Q: The target is a reverse transcriptase Ty1/copia-type domain-containing protein from Austropuccinia psidii MF-1, possibly a single domain of it.

Target sequence: MTVTSNKIQKFKSLIMKKFEMEDLGPANFVLGIKLTQDKVARKIFLLQTSYINNLLSEYGMSECKPVATPMVANSKISAASDTDQKQFLSLSKNYRQAIGKISYLQVATRPDLAFVTSQLSQFLEKPGYSHWVTFKHLLRYLARTKNLALCLGGNNFSLY

Starting 63-residue minibinder: GFSYEFRKDDDGNLVIVESMSEEDADFLYDAFEDIKRKYPDENSYRVIIRFLLKVFRFLRRNR

Structure prediction before any mutation:
Amino acid sequence: MTVTSNKIQKFKSLIMKKFEMEDLGPANFVLGIKLTQDKVARKIFLLQTSYINNLLSEYGMSECKPVATPMVANSKISAASDTDQKQFLSLSKNYRQAIGKISYLQVATRPDLAFVTSQLSQFLEKPGYSHWVTFKHLLRYLARTKNLALCLGGNNFSLY
Amino acid sequence: GFSYEFRKDDDGNLVIVESMSEEDADFLYDAFEDIKRKYPDENSYRVIIRFLLKVFRFLRRNR
């Protein structure tokens, strides 16, 4: 495992060096991420409540009825029929952009969205109204869970 | 593997915990503290977030 360990350490060193060489630039890439730390437990917490609130506002969902799950239980998402596609087109919505905003949230602070994001990403070329309904259900889940933080580090949690 | 769990923190709040080795957790926290030393002002927060996002891509791909 020495070769694998050296490879990991070399990668960590390259990331640190690349990061130091990057221009700090504008703060455009910090999209509503709040960071806190617990120095005693050596834990870092990330959350995107502000990003989620802006997302809900953008899609007219600030006053939605929250739901507890990212997808309706046992739902299956399939390719959209021609009728379903026409119905979606009449909404004049950008499906790819909407899914992209969820994908950013998923890779940043919400790994719990990985499955629903993967499912919705299958239909970027031919989205239907049913896919849009699933996206809006996901926004209702985000409304309920907007204060859910990602915790990094610290190996002991007192809760089971 | 790359995984996560729902847990409650010491204050009883629900959090998502990302699985990682003790070595990766120590690396991540030590790197975070190093960045804070290098960028001691409010801009360090932005630098730290960009760093964490790059590290997430690496750790998640190599599990």

Where do they meet?

A: The binder's hairpin lies along target A149–C151, near P111, D112 and F157. Its first helix faces target Q37, R42 and I44, and its second covers a largely hydrophobic surface. All structures and rankings here are computed, with no experiment behind them.

Q: The first candidate makes the binder replacements L14K, K36R and F58Y. L14 touches target L148, K36 hydrogen-bonds to target Q37, and F58 rests on target F11 and I15. What happens?

A: It ranks about level with the start, which remains the running best. K14 adds target Y160, R36 keeps the hydrogen bond, and Y58 loses I15. Gains and losses may cancel.

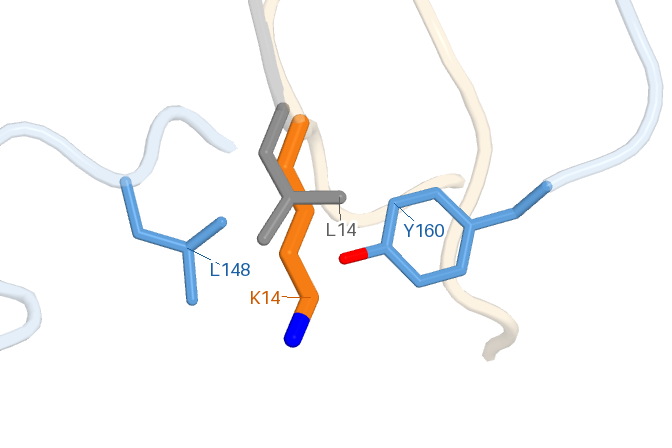
L14K beside target L148 and Y160, with the old side chain gray, the new one orange and target residues blue. Throughout, dashed lines are the polar contacts of just the one model drawn; only those that persist from model to model count as bonds in the text.

Q: And E22D, D30Q and K54G? Binder E22 grazes target N155, while D30 and K54 form salt bridges with target R42 and E22, respectively.

A: This ranks lower. D22 hydrogen-bonds to N155, but both salt bridges vanish, which probably outweighs that gain.

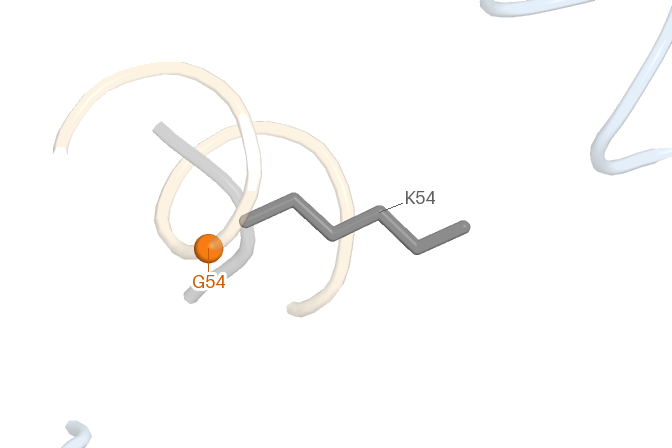
K54G, with the old binder overlaid on the new pose.

Q: What about I16V, D24E and K38Y? I16 nestles among target R110–D112, L148 and L150 and pairs backbones with A149 and C151. D24 has no lasting partner; K38 forms a salt bridge with target E20.

A: The candidate ranks far lower, with no reliable placement. Valine may underfill the pocket, though the replacements cannot be judged separately.

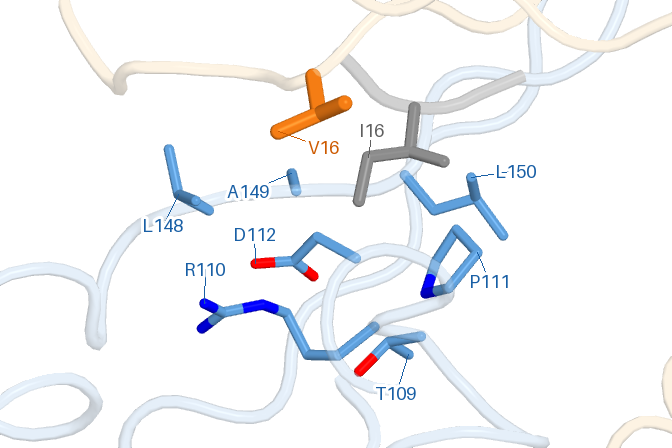
I16V among target T109–D112 and L148–L150.

Q: Take K8I, D10S and R46S. K8 brushes target F157, D10 sits near the like-charged target D38, and R46 leans on target A27 and V30.

A: It ranks higher and becomes the running best. I8 and S46 only graze target L159 and T4, and S10 has no steady partner. The binder shifts, adding a backbone bond from its E18 to target G153 and a salt bridge from its E22 to target K43. Those gains, or relief of charge repulsion, may be responsible.

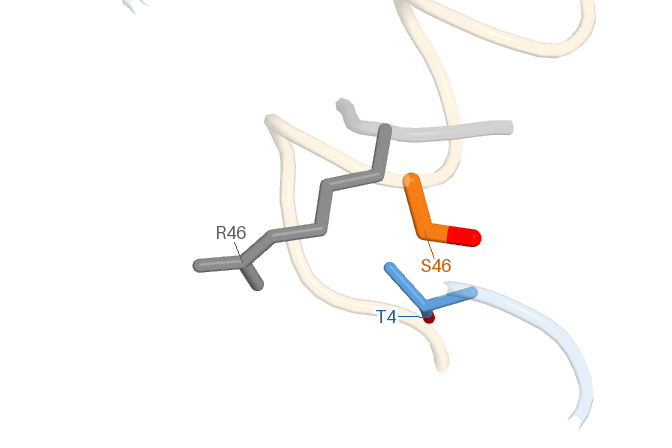
R46S near target T4, with the old binder overlaid on the new pose.

Q: From there, L14Y, F32N and Y45I? L14 touches target L148, F32 covers target L35, Q37 and I44, and Y45 meets target T4, I8 and L31.

A: Far lower. Y14 and I45 make only glancing contacts, N32 retains just I44, and the binder moves, losing its G153 and K43 links. Reduced hydrophobic coverage is a plausible cause.

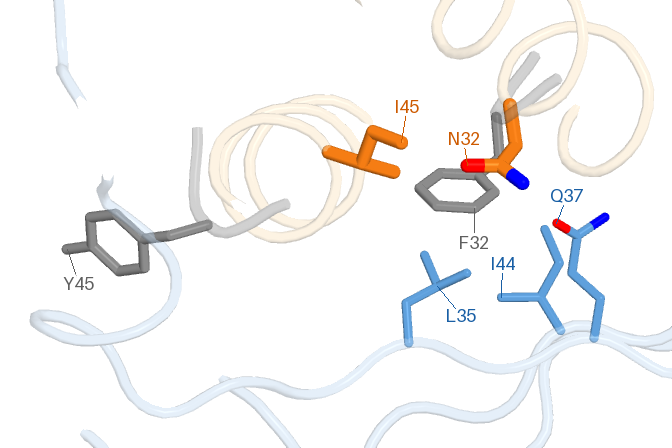
Y45I and F32N with target L35, Q37 and I44, the old binder overlaid on the new pose.

Q: How about A25L, D30N and Y45E? A25 touches target G153, D30 pairs with target R42, and Y45 rests on target T4, I8 and L31.

A: The ranking drops. L25 adds target L152, but N30 offers R42 only a hydrogen bond, E45 scarcely reaches its neighbors, and the salt bridge to target K43 goes. Weaker charge pairing may contribute.

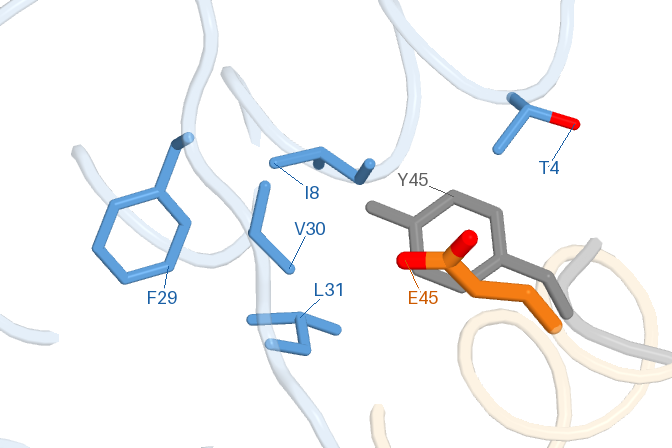
Y45E near target T4, I8 and F29–L31.

Q: What does F6N do alone? The ring lies against target D112.

A: It ranks far lower. N6 finds no stable partner, the pose shifts, and binder I16 loses target P111. The ring probably helps seat the hairpin in a way a small polar group cannot.

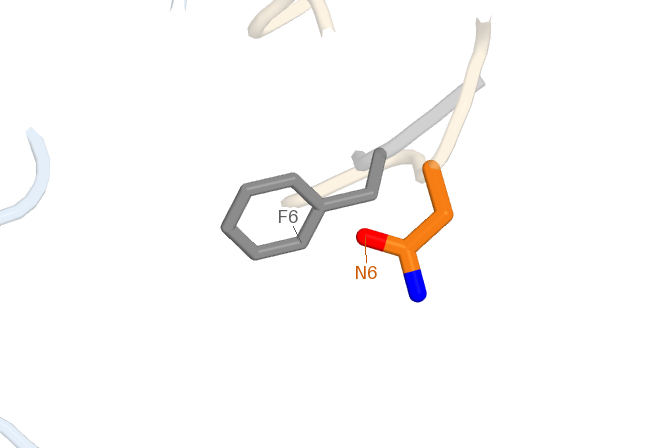
F6N, with the old binder overlaid on the new pose.

Q: And K36L, where the lysine hydrogen-bonds to target Q37?

A: That candidate ranks far lower and docks differently, with L36 making no steady contact. Leucine cannot supply the side-chain hydrogen bond that arginine preserved, so a donor may help set the pose.

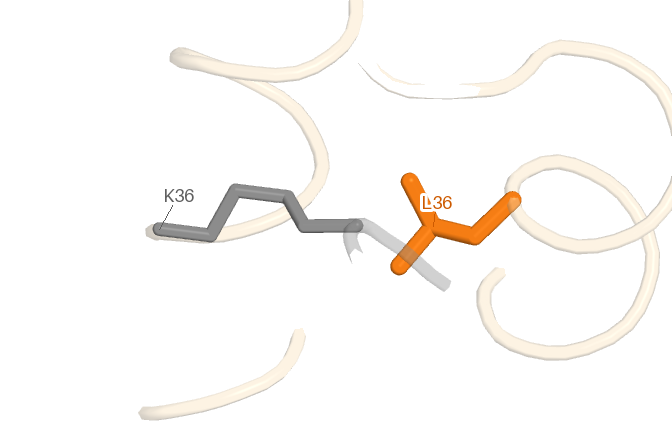
K36L, with the old binder overlaid on the new pose.

Q: Consider L14P, E18I and Y45E. L14 touches target L148, and Y45 target T4, I8 and L31. E18 contacts target L152 and pairs backbones with C151 and G153.

A: These rank far lower. P14 keeps L148, I18 adds target L150 but loses the G153 bond, and E45 meets target L35 in a shifted pose. Proline, lacking a backbone NH, may distort the strand.

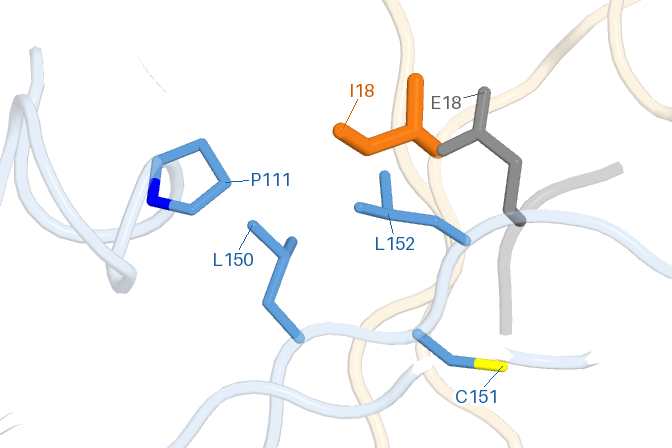
E18I beside target P111 and L150–L152.

Q: Suppose E18I and Y45E, from those same contacts, accompany F32Y, whose phenylalanine covers target L35, Q37 and I44.

A: This ranks higher and is the new running best. I18 meets target L150 with both backbone bonds intact, Y32 keeps the ring's contacts, and E45 touches target L31. Isoleucine suits a strand beside leucines, though no replacement earns sole credit. The result strengthens the suspicion about proline.

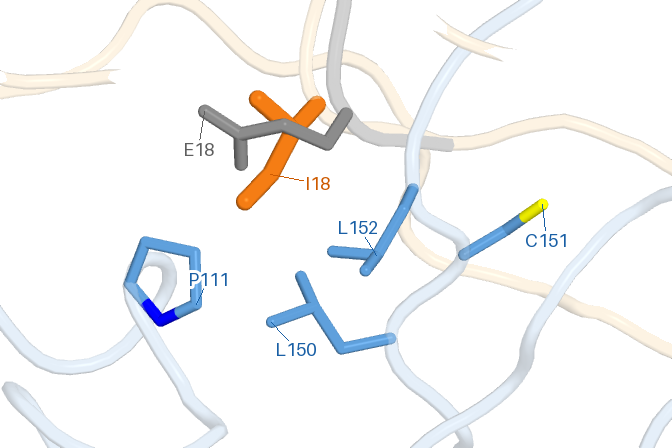
E18I with target P111 and L150–L152.

Q: Next come D26Y, Y29R and R60Q. D26 has a salt bridge to target R42, Y29 spans target Q37, K39 and R42–I44, and R60 skims target K18.

A: It ranks far lower, and no pose is trustworthy. Removing an acid and adding arginine beside this basic patch probably creates repulsion.

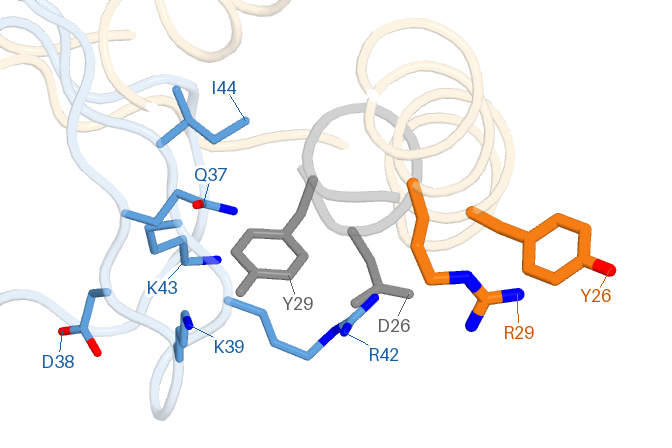
Y29R and D26Y overlaid on the earlier pose, near target Q37–K39 and R42–I44.

Q: What of Y4Q, I8L and R60G? Y4 touches target P111 and D112 and hydrogen-bonds to the P111 backbone. I8 contacts target Y160 and pairs backbones with S158; R60 skims target K18.

A: The ranking hardly moves, so the running best stays. Q4 retains only the P111 packing, L8 preserves both interactions, and G60 touches nothing steadily. These positions appear tolerant.

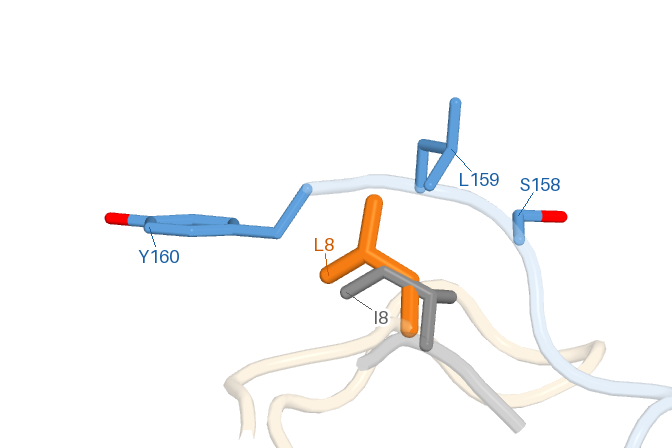
I8L beside target S158–Y160.

Q: And L14K by itself, with the leucine now touching target L148 and Y160?

A: It ranks about the same and is not carried forward. K14 keeps L148, presumably through its aliphatic stem, while contacts elsewhere are both gained and lost.

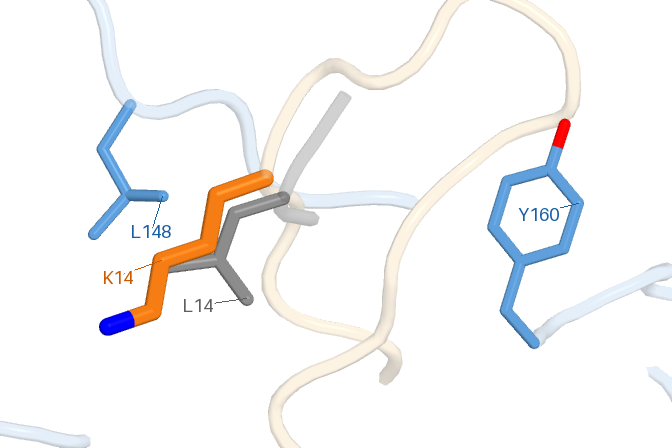
L14K near target L148 and Y160.

Q: What about Y29Q alone? The tyrosine lies across target Q37, K39 and R42–I44.

A: It ranks higher and takes over as the running best. Q29 keeps most of that packing and hydrogen-bonds to Q37 and the K43 backbone. A neutral amide, able to donate and accept, seems to fit this polar patch better than the ring.

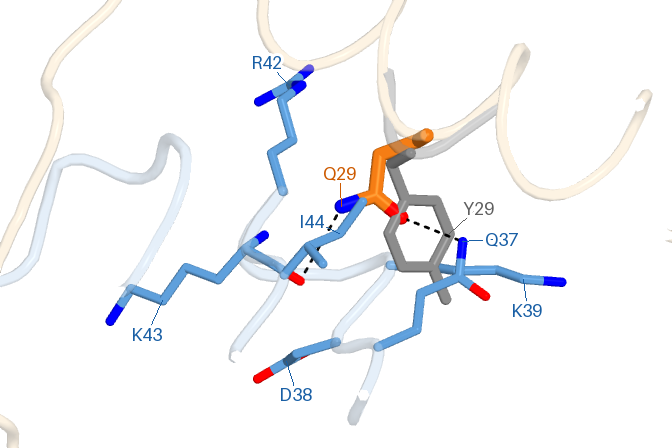
Y29Q among target Q37–K39 and R42–I44.

Q: Then R7K, where the arginine rests on target F157 and L159?

A: Lower, despite the conserved charge. K7 keeps only F157, and binder I8 loses its backbone bond to target S158. Arginine's broader, flat end may hold the target's tail in place.

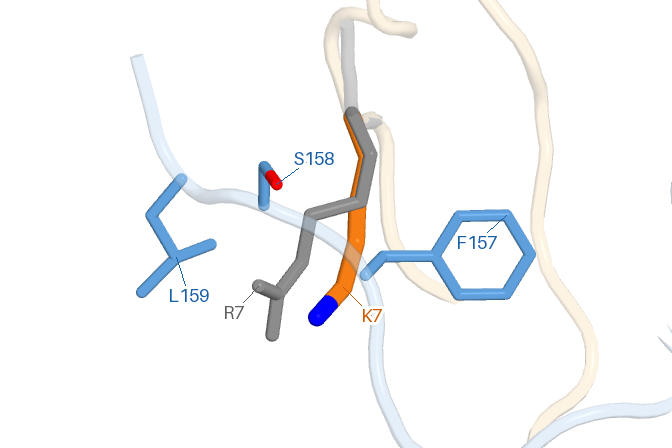
R7K beside target F157–L159.

Q: How do D26T, Q29M and S46G fare? D26 pairs with target R42, Q29 hydrogen-bonds to target Q37 and K43, and S46 has no regular partner.

A: They rank far lower. T26 trades the salt bridge for a hydrogen bond, M29 packs without hydrogen bonding, and G46 remains unengaged. Lost polar interactions are a likely cause, and glycine may loosen the helix.

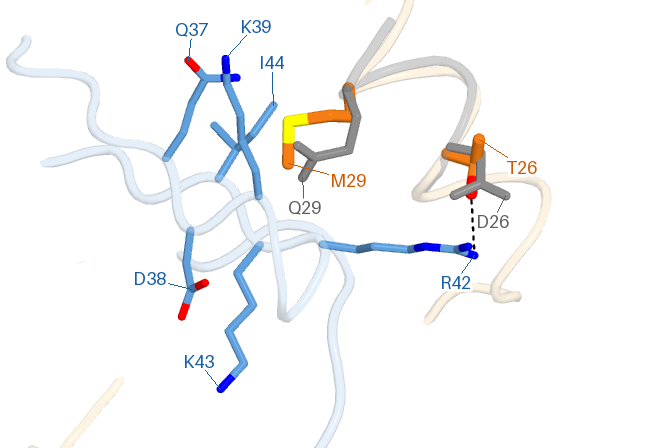
Q29M and D26T near target Q37–K39 and R42–I44.

Q: And L28I, E33R and L52F? L28 touches target L152, E33 hydrogen-bonds to target Q37, and L52 meets target A108.

A: This candidate ranks far lower and lacks a dependable pose. With no contacts to interpret, crowding by F52 or repulsion from R33 is conjecture.

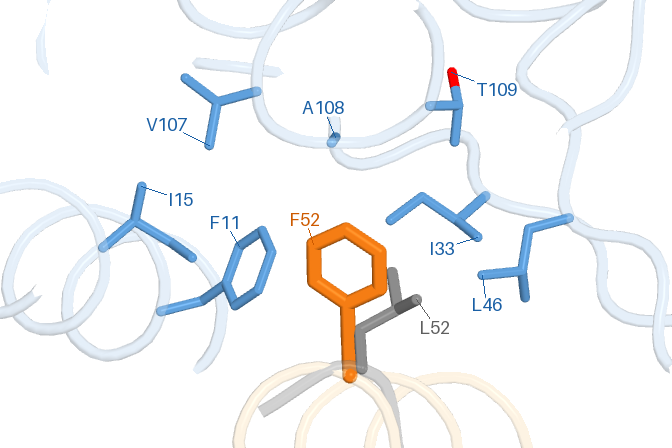
L52F amid target F11, I15, I33, L46 and V107–T109.

Q: What follows from D26E, N43D and I49H? D26 pairs with target R42, N43 has no steady contact, and I49 nestles against target I8, F11 and L31.

A: It ranks far lower. E26 keeps the salt bridge and D43 stays unengaged, while H49 switches to target I33 and a hydrogen bond with Y104. Putting a polar ring into a hydrophobic patch is the likeliest cost, though it is not isolated.

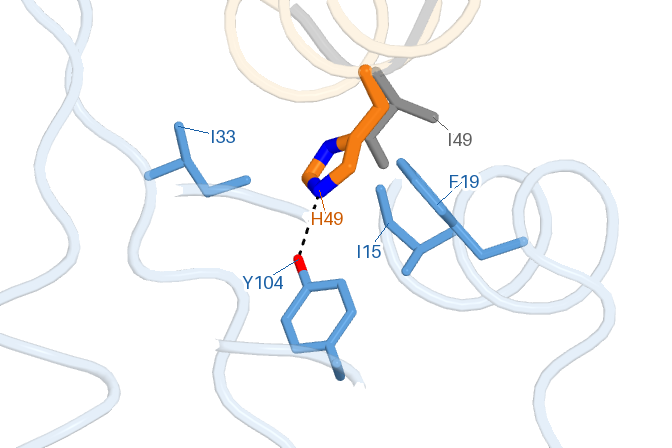
I49H near target I15, F19, I33 and Y104, with the old binder overlaid on the new pose.

Q: Which design is best overall?

A: The one carrying K8I, D10S, E18I, Y29Q, F32Y, Y45E and R46S. It ranks far higher than the start, with a confidently predicted interface.

Final sequence: GFSYEFRIDSDGNLVIVISMSEEDADFLQDAYEDIKRKYPDENSESVIIRFLLKVFRFLRRNR

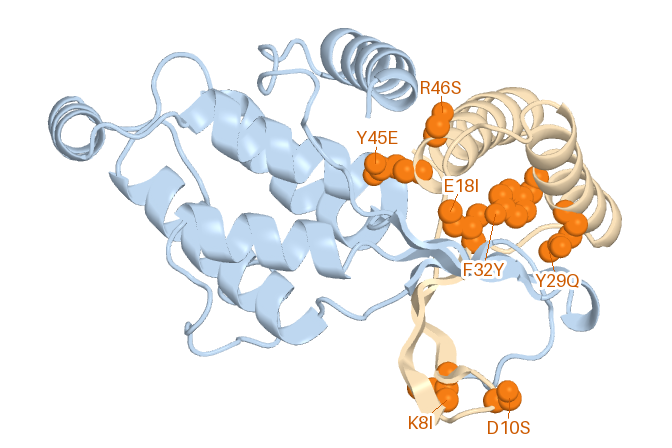
The final complex, with the target pale blue, the binder pale orange and side chains changed from the start as orange spheres.

Q: What does this target want from a binder?

A: The predictions favor a hairpin that pairs backbones with target A149, C151, G153 and S158, with hydrophobic side chains at binder 16 and 18 against target L150. Single replacements support phenylalanine at 6, arginine at 7, glutamine at 29 and a hydrogen-bond donor at 36, although K36 has no steady contact in the final model.

Combined replacements and final contacts suggest acids at binder 22 and 26 for target R42, an aromatic ring at 32 over target L35, and nonpolar residues at 48, 49, 51 and 52. Binder positions 4, 8 and 60 tolerate some change, and 14 accepts lysine.

The predictions, again from combined replacements, lean against proline in the pairing strand, added positive charge facing target K39–K43, and polar groups against target F11.